Substitutions in a nanobody against a cyanobacterial DOMON domain-containing protein

The surface this nanobody covers is a patch of strands and loops on a DOMON domain-containing protein from Cyanophyceae, with charged, polar and hydrophobic side chains lying close together. Every structure and binding outcome here comes from computational prediction, and none has been measured.

Target sequence: MAKKVVGIHLVCRQRLRVEELGNGKFKSGHWKIAESSANTAQYLALHESKNQPSYKQGIIEKWERSSERPDRIIFYVKATDEQKEWVGGGTGEKGYLWSDE

Starting nanobody: EVQLVESGGGVVQPGRSLRLSCAASGFAFSKYNVHWVRQAPGKGLEWIGNIGRKGRKSYNPSLKSLVTISRDDSTNTLYLQMNSLRAEDTAIYYCARPNEDYDDDDDYYGGISWGKGTLVTVSS

Residues are numbered sequentially along each chain, without an antibody numbering scheme. Each design makes one substitution in the best design so far and is compared with it.

The first design has isoleucine in place of Asp103, a CDR3 residue that only grazes the target's Arg72. Predicted binding holds steady. The isoleucine finds no consistent partner, although the binder's Tyr108 picks up packing against target Arg17. Position 103 seems to contribute little in this pose, and the substitution is not kept.

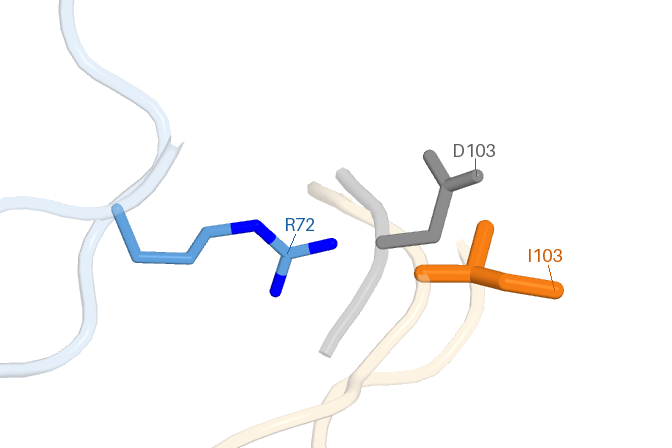
Isoleucine in place of Asp103 near target Arg72, with the old side chain gray, the new one orange and target residues blue. Dashes in these pictures mark polar contacts in a single prediction; only those that persist from model to model count as bonds in the text.

Next comes glutamate in place of Gly111 in CDR3, whose backbone hydrogen-bonds to target Arg17. The computed verdict is that this destabilizes binding. No reliable pose emerges, so the reason is an inference: glycine may let the loop approach more closely than a residue with a side chain can. Gly111 stays.

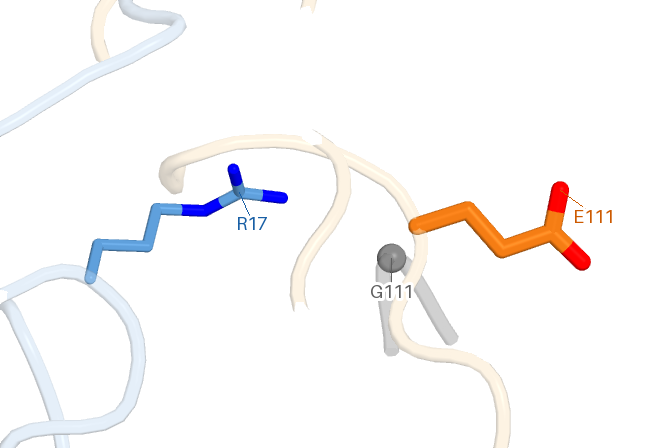
Glutamate in place of Gly111, laid onto the earlier design's pose, with target Arg17.

Another design puts isoleucine in place of Glu100, a CDR3 residue resting against the target's His30 and the like-charged Glu68. With this substitution, the binder is expected to underperform the best design so far. Its placement is uncertain, but any relief from charge repulsion apparently fails to make up for losing a long, flexible, polar side chain.

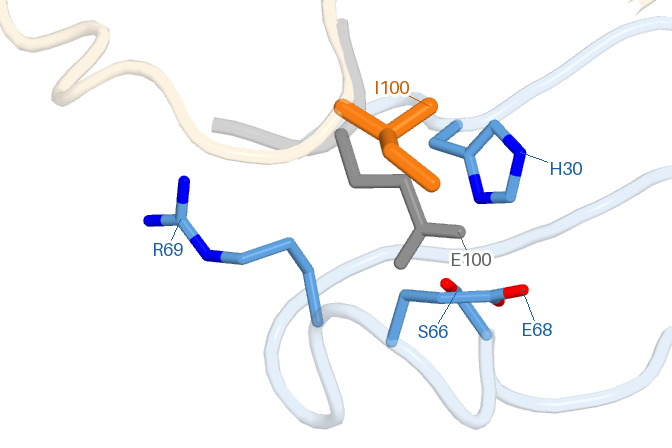
Isoleucine in place of Glu100, with target His30, Ser66, Glu68 and Arg69.

Aspartate in place of Pro98 changes a CDR3 residue that lies against target Arg17. Predicted affinity is severely compromised, and the complex has no dependable geometry. An acid beside an arginine sounds attractive, but the proline ring probably supplies both packing and a backbone restraint that aspartate cannot.

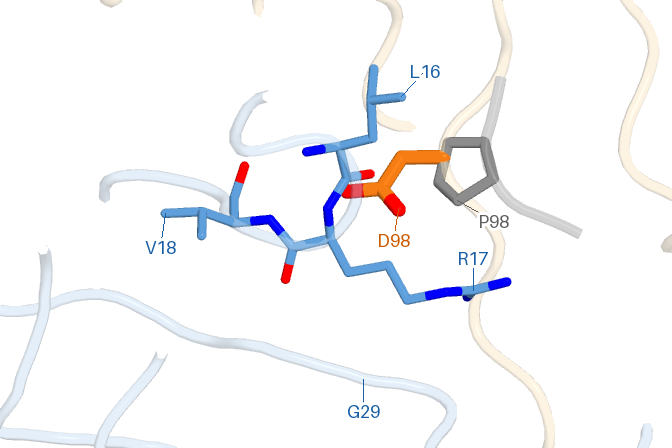
Aspartate in place of Pro98, laid onto the earlier design's pose, with target Leu16, Arg17 and Val18.

Aspartate in place of Glu100 keeps the charge while shortening the side chain that meets target His30 and Glu68. Modelled binding is lower, with no trustworthy pose to inspect. Taken with the isoleucine result, this suggests that glutamate's reach matters.

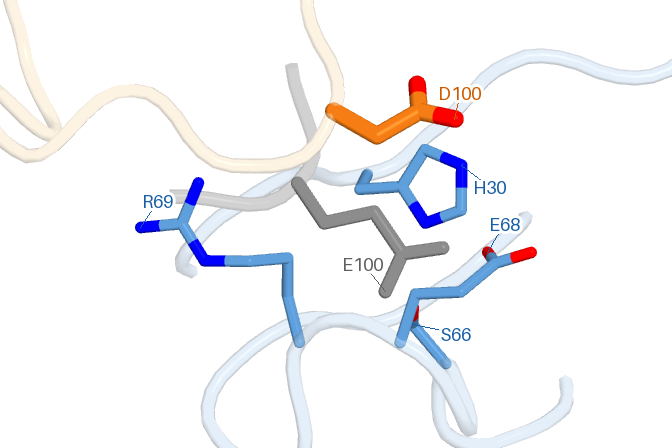
Aspartate in place of Glu100, with target His30, Ser66, Glu68 and Arg69.

In CDR1, phenylalanine goes in place of His35, which touches target Leu16 and hydrogen-bonds to its backbone. The prediction classes this as destabilizing for binding. The new contacts are unresolved, but a phenyl ring cannot make that hydrogen bond, which is a plausible cost. The starting nanobody remains the best design so far.

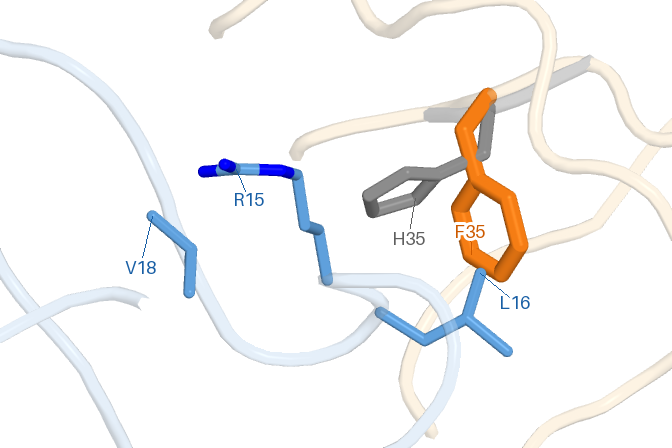
Phenylalanine in place of His35, laid onto the earlier design's pose, with target Arg15, Leu16 and Val18.

In CDR2, isoleucine goes in place of Arg56, which lies across target Glu20, Leu21 and Gly22. With it, the binder is predicted to outbind the best design so far by a wide margin, and Ile56 is carried forward. Isoleucine still contacts Glu20 and Leu21, and a compact hydrophobic side chain may suit that leucine better than a flexible, charged one.

Other contacts shift too, so the gain may not be purely local. The binder gains hydrogen bonds from the Tyr102 backbone to target Arg69 and from Tyr108 to the backbone of target Leu16, and its Asp105 meets target Lys32. It loses the Trp47 backbone bond to target Gln14, Tyr102's packing against target Trp31, and Asp104's salt bridge with target Lys94.

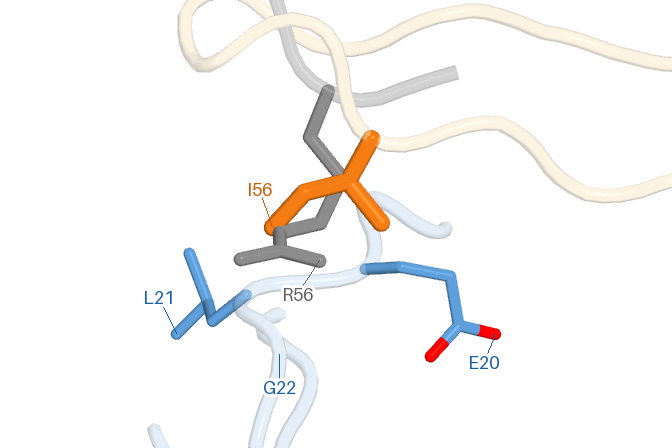
Isoleucine in place of Arg56, with target Glu20, Leu21 and Gly22.

On this background, threonine goes in place of Asp104, a CDR3 residue that now just brushes target Arg72. Computed affinity is compromised, so the aspartate stays. Threonine makes no persistent target contact, and the contacts do not explain the drop.

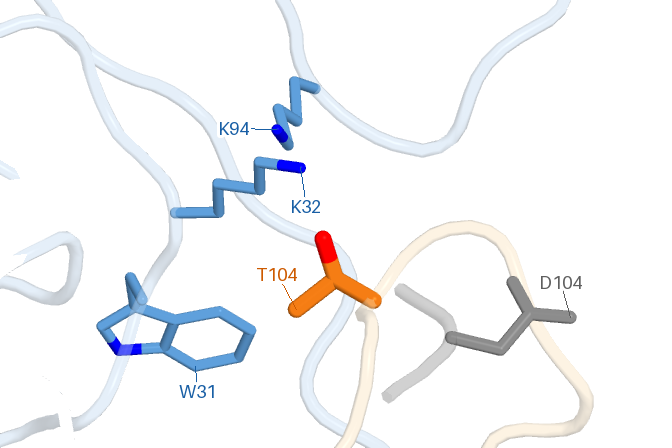
Threonine in place of Asp104, with the old binder laid onto the new pose, and target Trp31, Lys32 and Lys94.

Aspartate in place of Glu100 comes up again, now alongside Ile56, where the glutamate touches target His30 and sits near Glu68. Predicted binding is again lower. This time the aspartate can be placed, and it presses against both His30 and Glu68. The shorter side chain may have less freedom to steer its charge away from the target's acid.

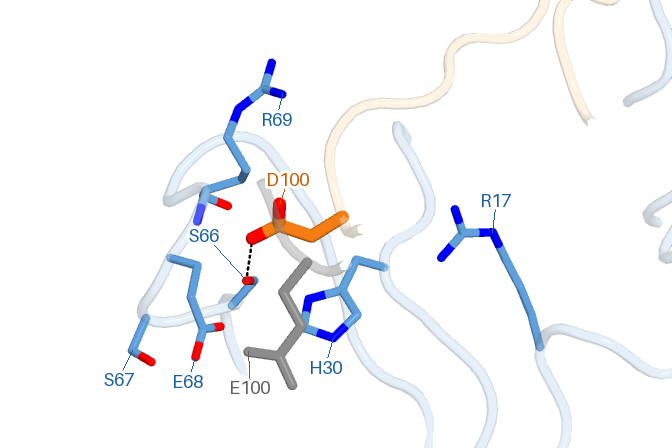
Aspartate in place of Glu100, with target Arg17, His30 and Ser66 through Arg69.

Next is aspartate in place of Tyr102 in CDR3. The tyrosine lies against target Arg17 and Arg72, hydrogen-bonds to Arg72 and the His30 backbone, and uses its own backbone to bond to Arg69. The computed verdict is strongly destabilizing for binding, and no convincing pose remains. Charge complementarity with the arginines seems a poor replacement for a broad aromatic surface with a polar tip.

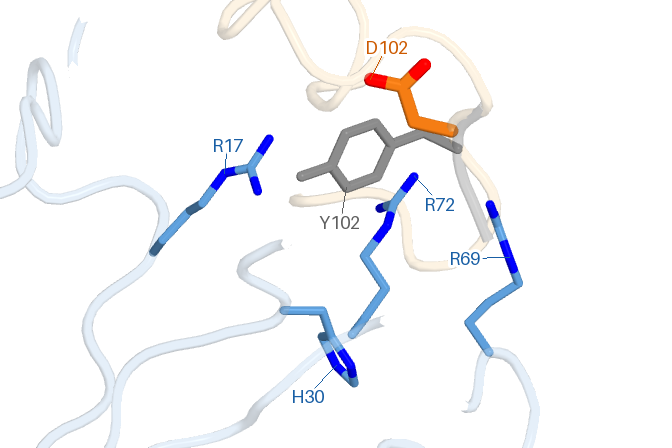
Aspartate in place of Tyr102, with target Arg17, His30, Arg69 and Arg72.

Valine in place of Tyr109 alters a CDR3 residue that covers target Arg13, Gln14 and Leu16 and hydrogen-bonds to Gln14. Carrying valine, the binder is expected to fall far behind the best design so far. It cannot be placed reliably, but valine is probably too short to span those residues, and its side chain offers no hydrogen bond.

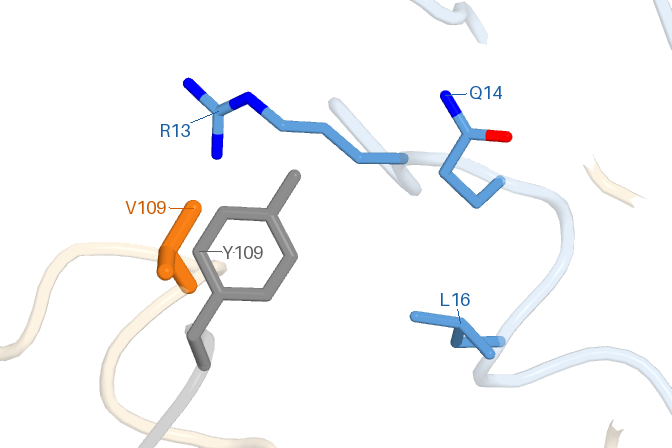
Valine in place of Tyr109, with target Arg13, Gln14 and Leu16.

Tyrosine in place of Asn50 changes a CDR2 residue that hydrogen-bonds to the backbone of target Val18. Predicted affinity is badly compromised, and the binding mode becomes uncertain. A large ring probably cannot fit where a small amide reaches the target's main chain.

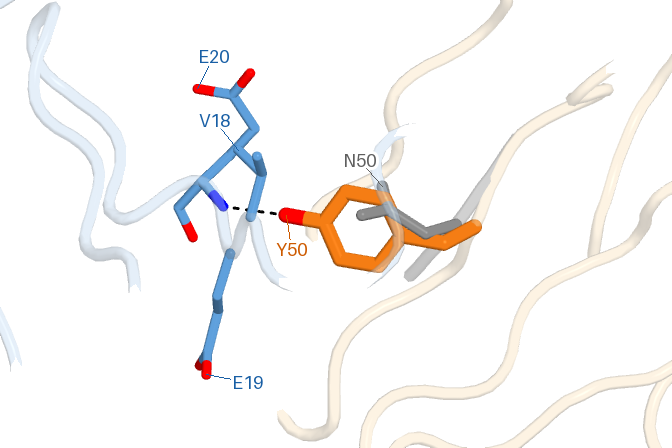
Tyrosine in place of Asn50, with target Val18, Glu19 and Glu20.

Also in CDR2, aspartate goes in place of Ser58, which makes only glancing contact with target Glu20. Modelled binding is higher, and Asp58 joins Ile56 in the best design so far. The aspartate sits against the like-charged Glu20, so its own contact does not explain the gain.

The benefit may be indirect. The binder's Trp47 regains its backbone bond to target Gln14, Pro98 settles against target Arg17, and Glu100 bonds to the backbone of target Glu68. Meanwhile, the Tyr102, Asp105 and Tyr108 contacts that arrived with Ile56 disappear.

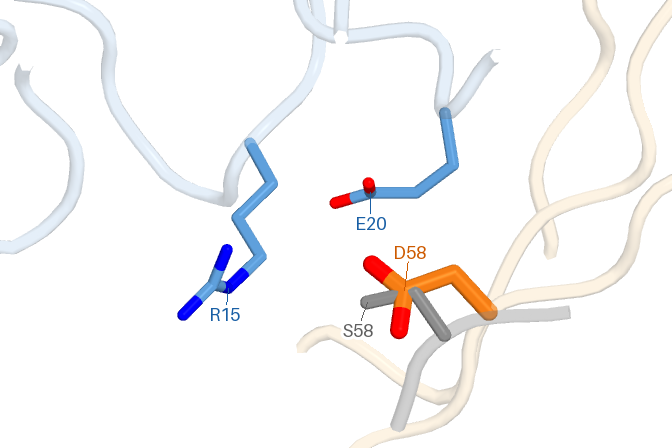
Aspartate in place of Ser58, with target Arg15 and Glu20.

Back in CDR3, glutamate goes in place of Asn99, whose backbone hydrogen-bonds to target Arg17. This is predicted to destabilize binding greatly, and it leaves no well-defined complex. A backbone bond could in principle survive a side-chain swap, so a disturbed loop shape is one possible cause.

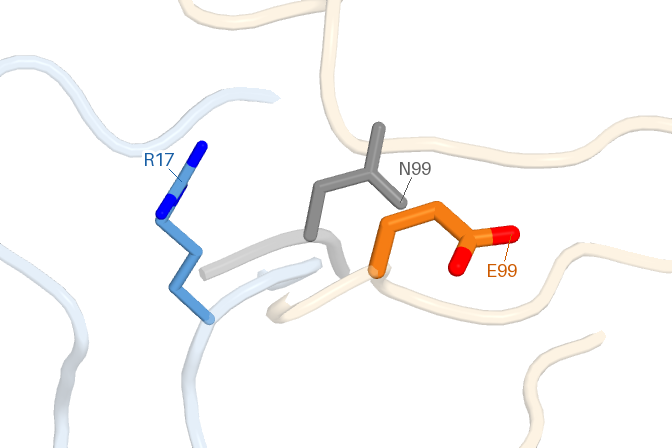
Glutamate in place of Asn99, with target Arg17.

The following design has tyrosine in place of Asp104, which at this stage touches target Lys32 and forms a salt bridge with Lys94. With tyrosine, the binder is expected to trail the best design so far. The ring only skims target Arg72, probably a poor trade for the lysine contacts. Elsewhere, the binder's Asp103 gains a salt bridge with target Arg69 and Tyr108 bonds to the target's Leu16 backbone, while the binder's His35 and Glu100 lose their bonds to the backbones of target Leu16 and Glu68.

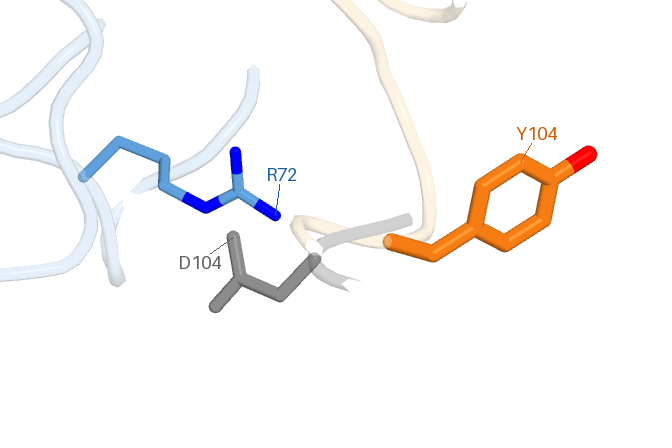
Tyrosine in place of Asp104, with the old binder laid onto the new pose, and target Arg72.

Threonine in place of Asp104 then returns, with Asp58 present and the aspartate engaging target Lys32 and Lys94. Predicted affinity is improved, and Thr104 is carried forward. Threonine nestles against target Trp31, Glu93 and Lys94, and its backbone hydrogen-bonds to that of Glu93. The binder's Asp101 trades packing against target Arg69 for a backbone bond to Arg72, its Asp103 meets target Lys32, and its Arg53 loses a salt bridge with target Glu19.

The same substitution lowered predicted binding when position 58 was serine. A reasonable inference is that threonine helps only when the loop sits where it can reach this patch.

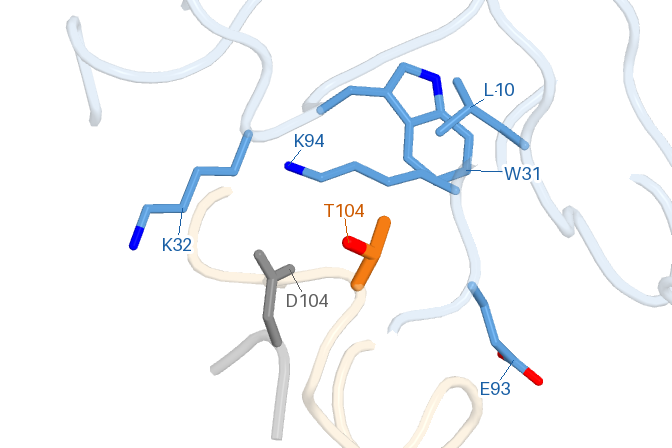
Threonine in place of Asp104, with target Trp31, Lys32, Glu93 and Lys94.

Leucine in place of Tyr108 changes a CDR3 residue that rests on target Cys12, Arg13 and Leu16 and hydrogen-bonds to the Arg13 backbone. Computed binding is far lower, with no credible pose. Leucine is hydrophobic, but it lacks the flat ring and hydroxyl that this site probably needs.

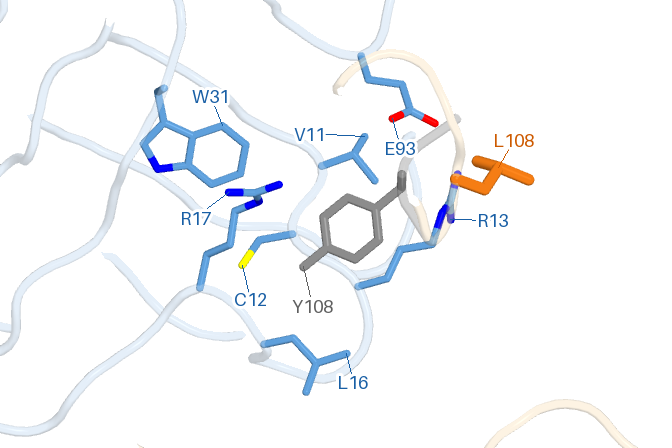
Leucine in place of Tyr108, with target residues including Cys12, Arg13, Leu16 and Arg17.

Asparagine in place of Asp105 removes the charge from a CDR3 residue at the fringe of target Thr91 and Gly92. The predicted verdict is neutral for binding. Asparagine adds a hydrogen bond to the Gly92 backbone, but that may simply replace a bond to water. Asp105 stays.

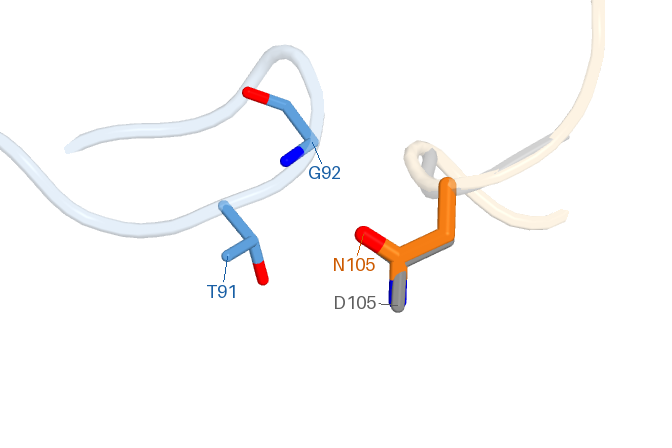
Asparagine in place of Asp105, with target Thr91 and Gly92.

Tryptophan in place of His35 revisits the residue that contacts target Leu16 and bonds to its backbone. With tryptophan, the binder is expected to fall well short of the best design so far, and its position is unresolved. Tryptophan has a hydrogen-bond donor, but on a much larger ring system. Together with phenylalanine, it suggests that this site needs both small size and a well-placed polar group.

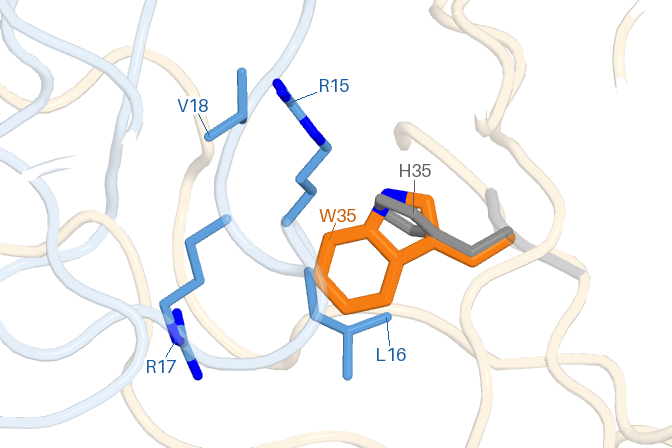
Tryptophan in place of His35, laid onto the earlier design's pose, with target Arg15 through Val18.

The best design overall has isoleucine in place of Arg56, aspartate in place of Ser58 and threonine in place of Asp104. It is predicted to bind far better than the starting nanobody, and its interface is modelled with confidence.

Final sequence: EVQLVESGGGVVQPGRSLRLSCAASGFAFSKYNVHWVRQAPGKGLEWIGNIGRKGIKDYNPSLKSLVTISRDDSTNTLYLQMNSLRAEDTAIYYCARPNEDYDTDDDYYGGISWGKGTLVTVSS

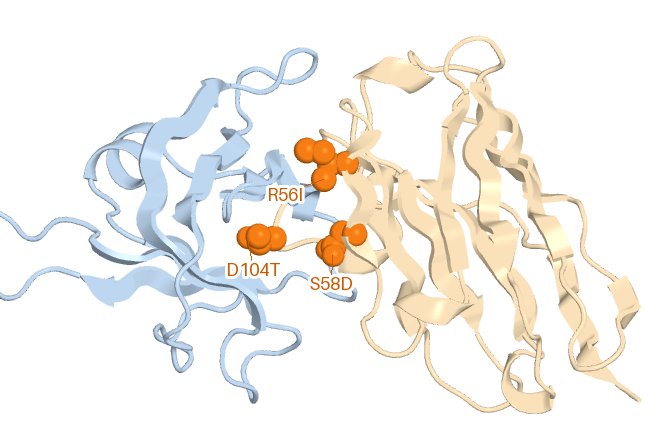
The whole final complex, with the target pale blue, the binder pale orange and the side chains that differ from the start as orange spheres.

The predictions favor a binder that grips the target from Cys12 to Leu21, with hydrogen bonds to its backbone and packing around Leu16 and Arg17. On the binder, that means compact polar side chains at His35 and Asn50, and tyrosines at 102, 108 and 109. Pro98, Asn99 and Gly111 appear to shape CDR3 around target Arg17. The binder's Leu45, Trp47, Ile112 and Trp114 also contact this stretch, though no substitution tests them.

Around that core, the predictions favor hydrophobic isoleucine at binder position 56, aspartate at 58 despite the neighboring target acid, and the full length of glutamate at 100. Threonine is favored at 104 only with Asp58 present, while 103 and 105 each tolerate the one alternative tried. The predictions argue against larger rings at 35 or 50, smaller side chains in place of the contact tyrosines, and acids at 98, 99, 102 or 111, however inviting the nearby target arginines look.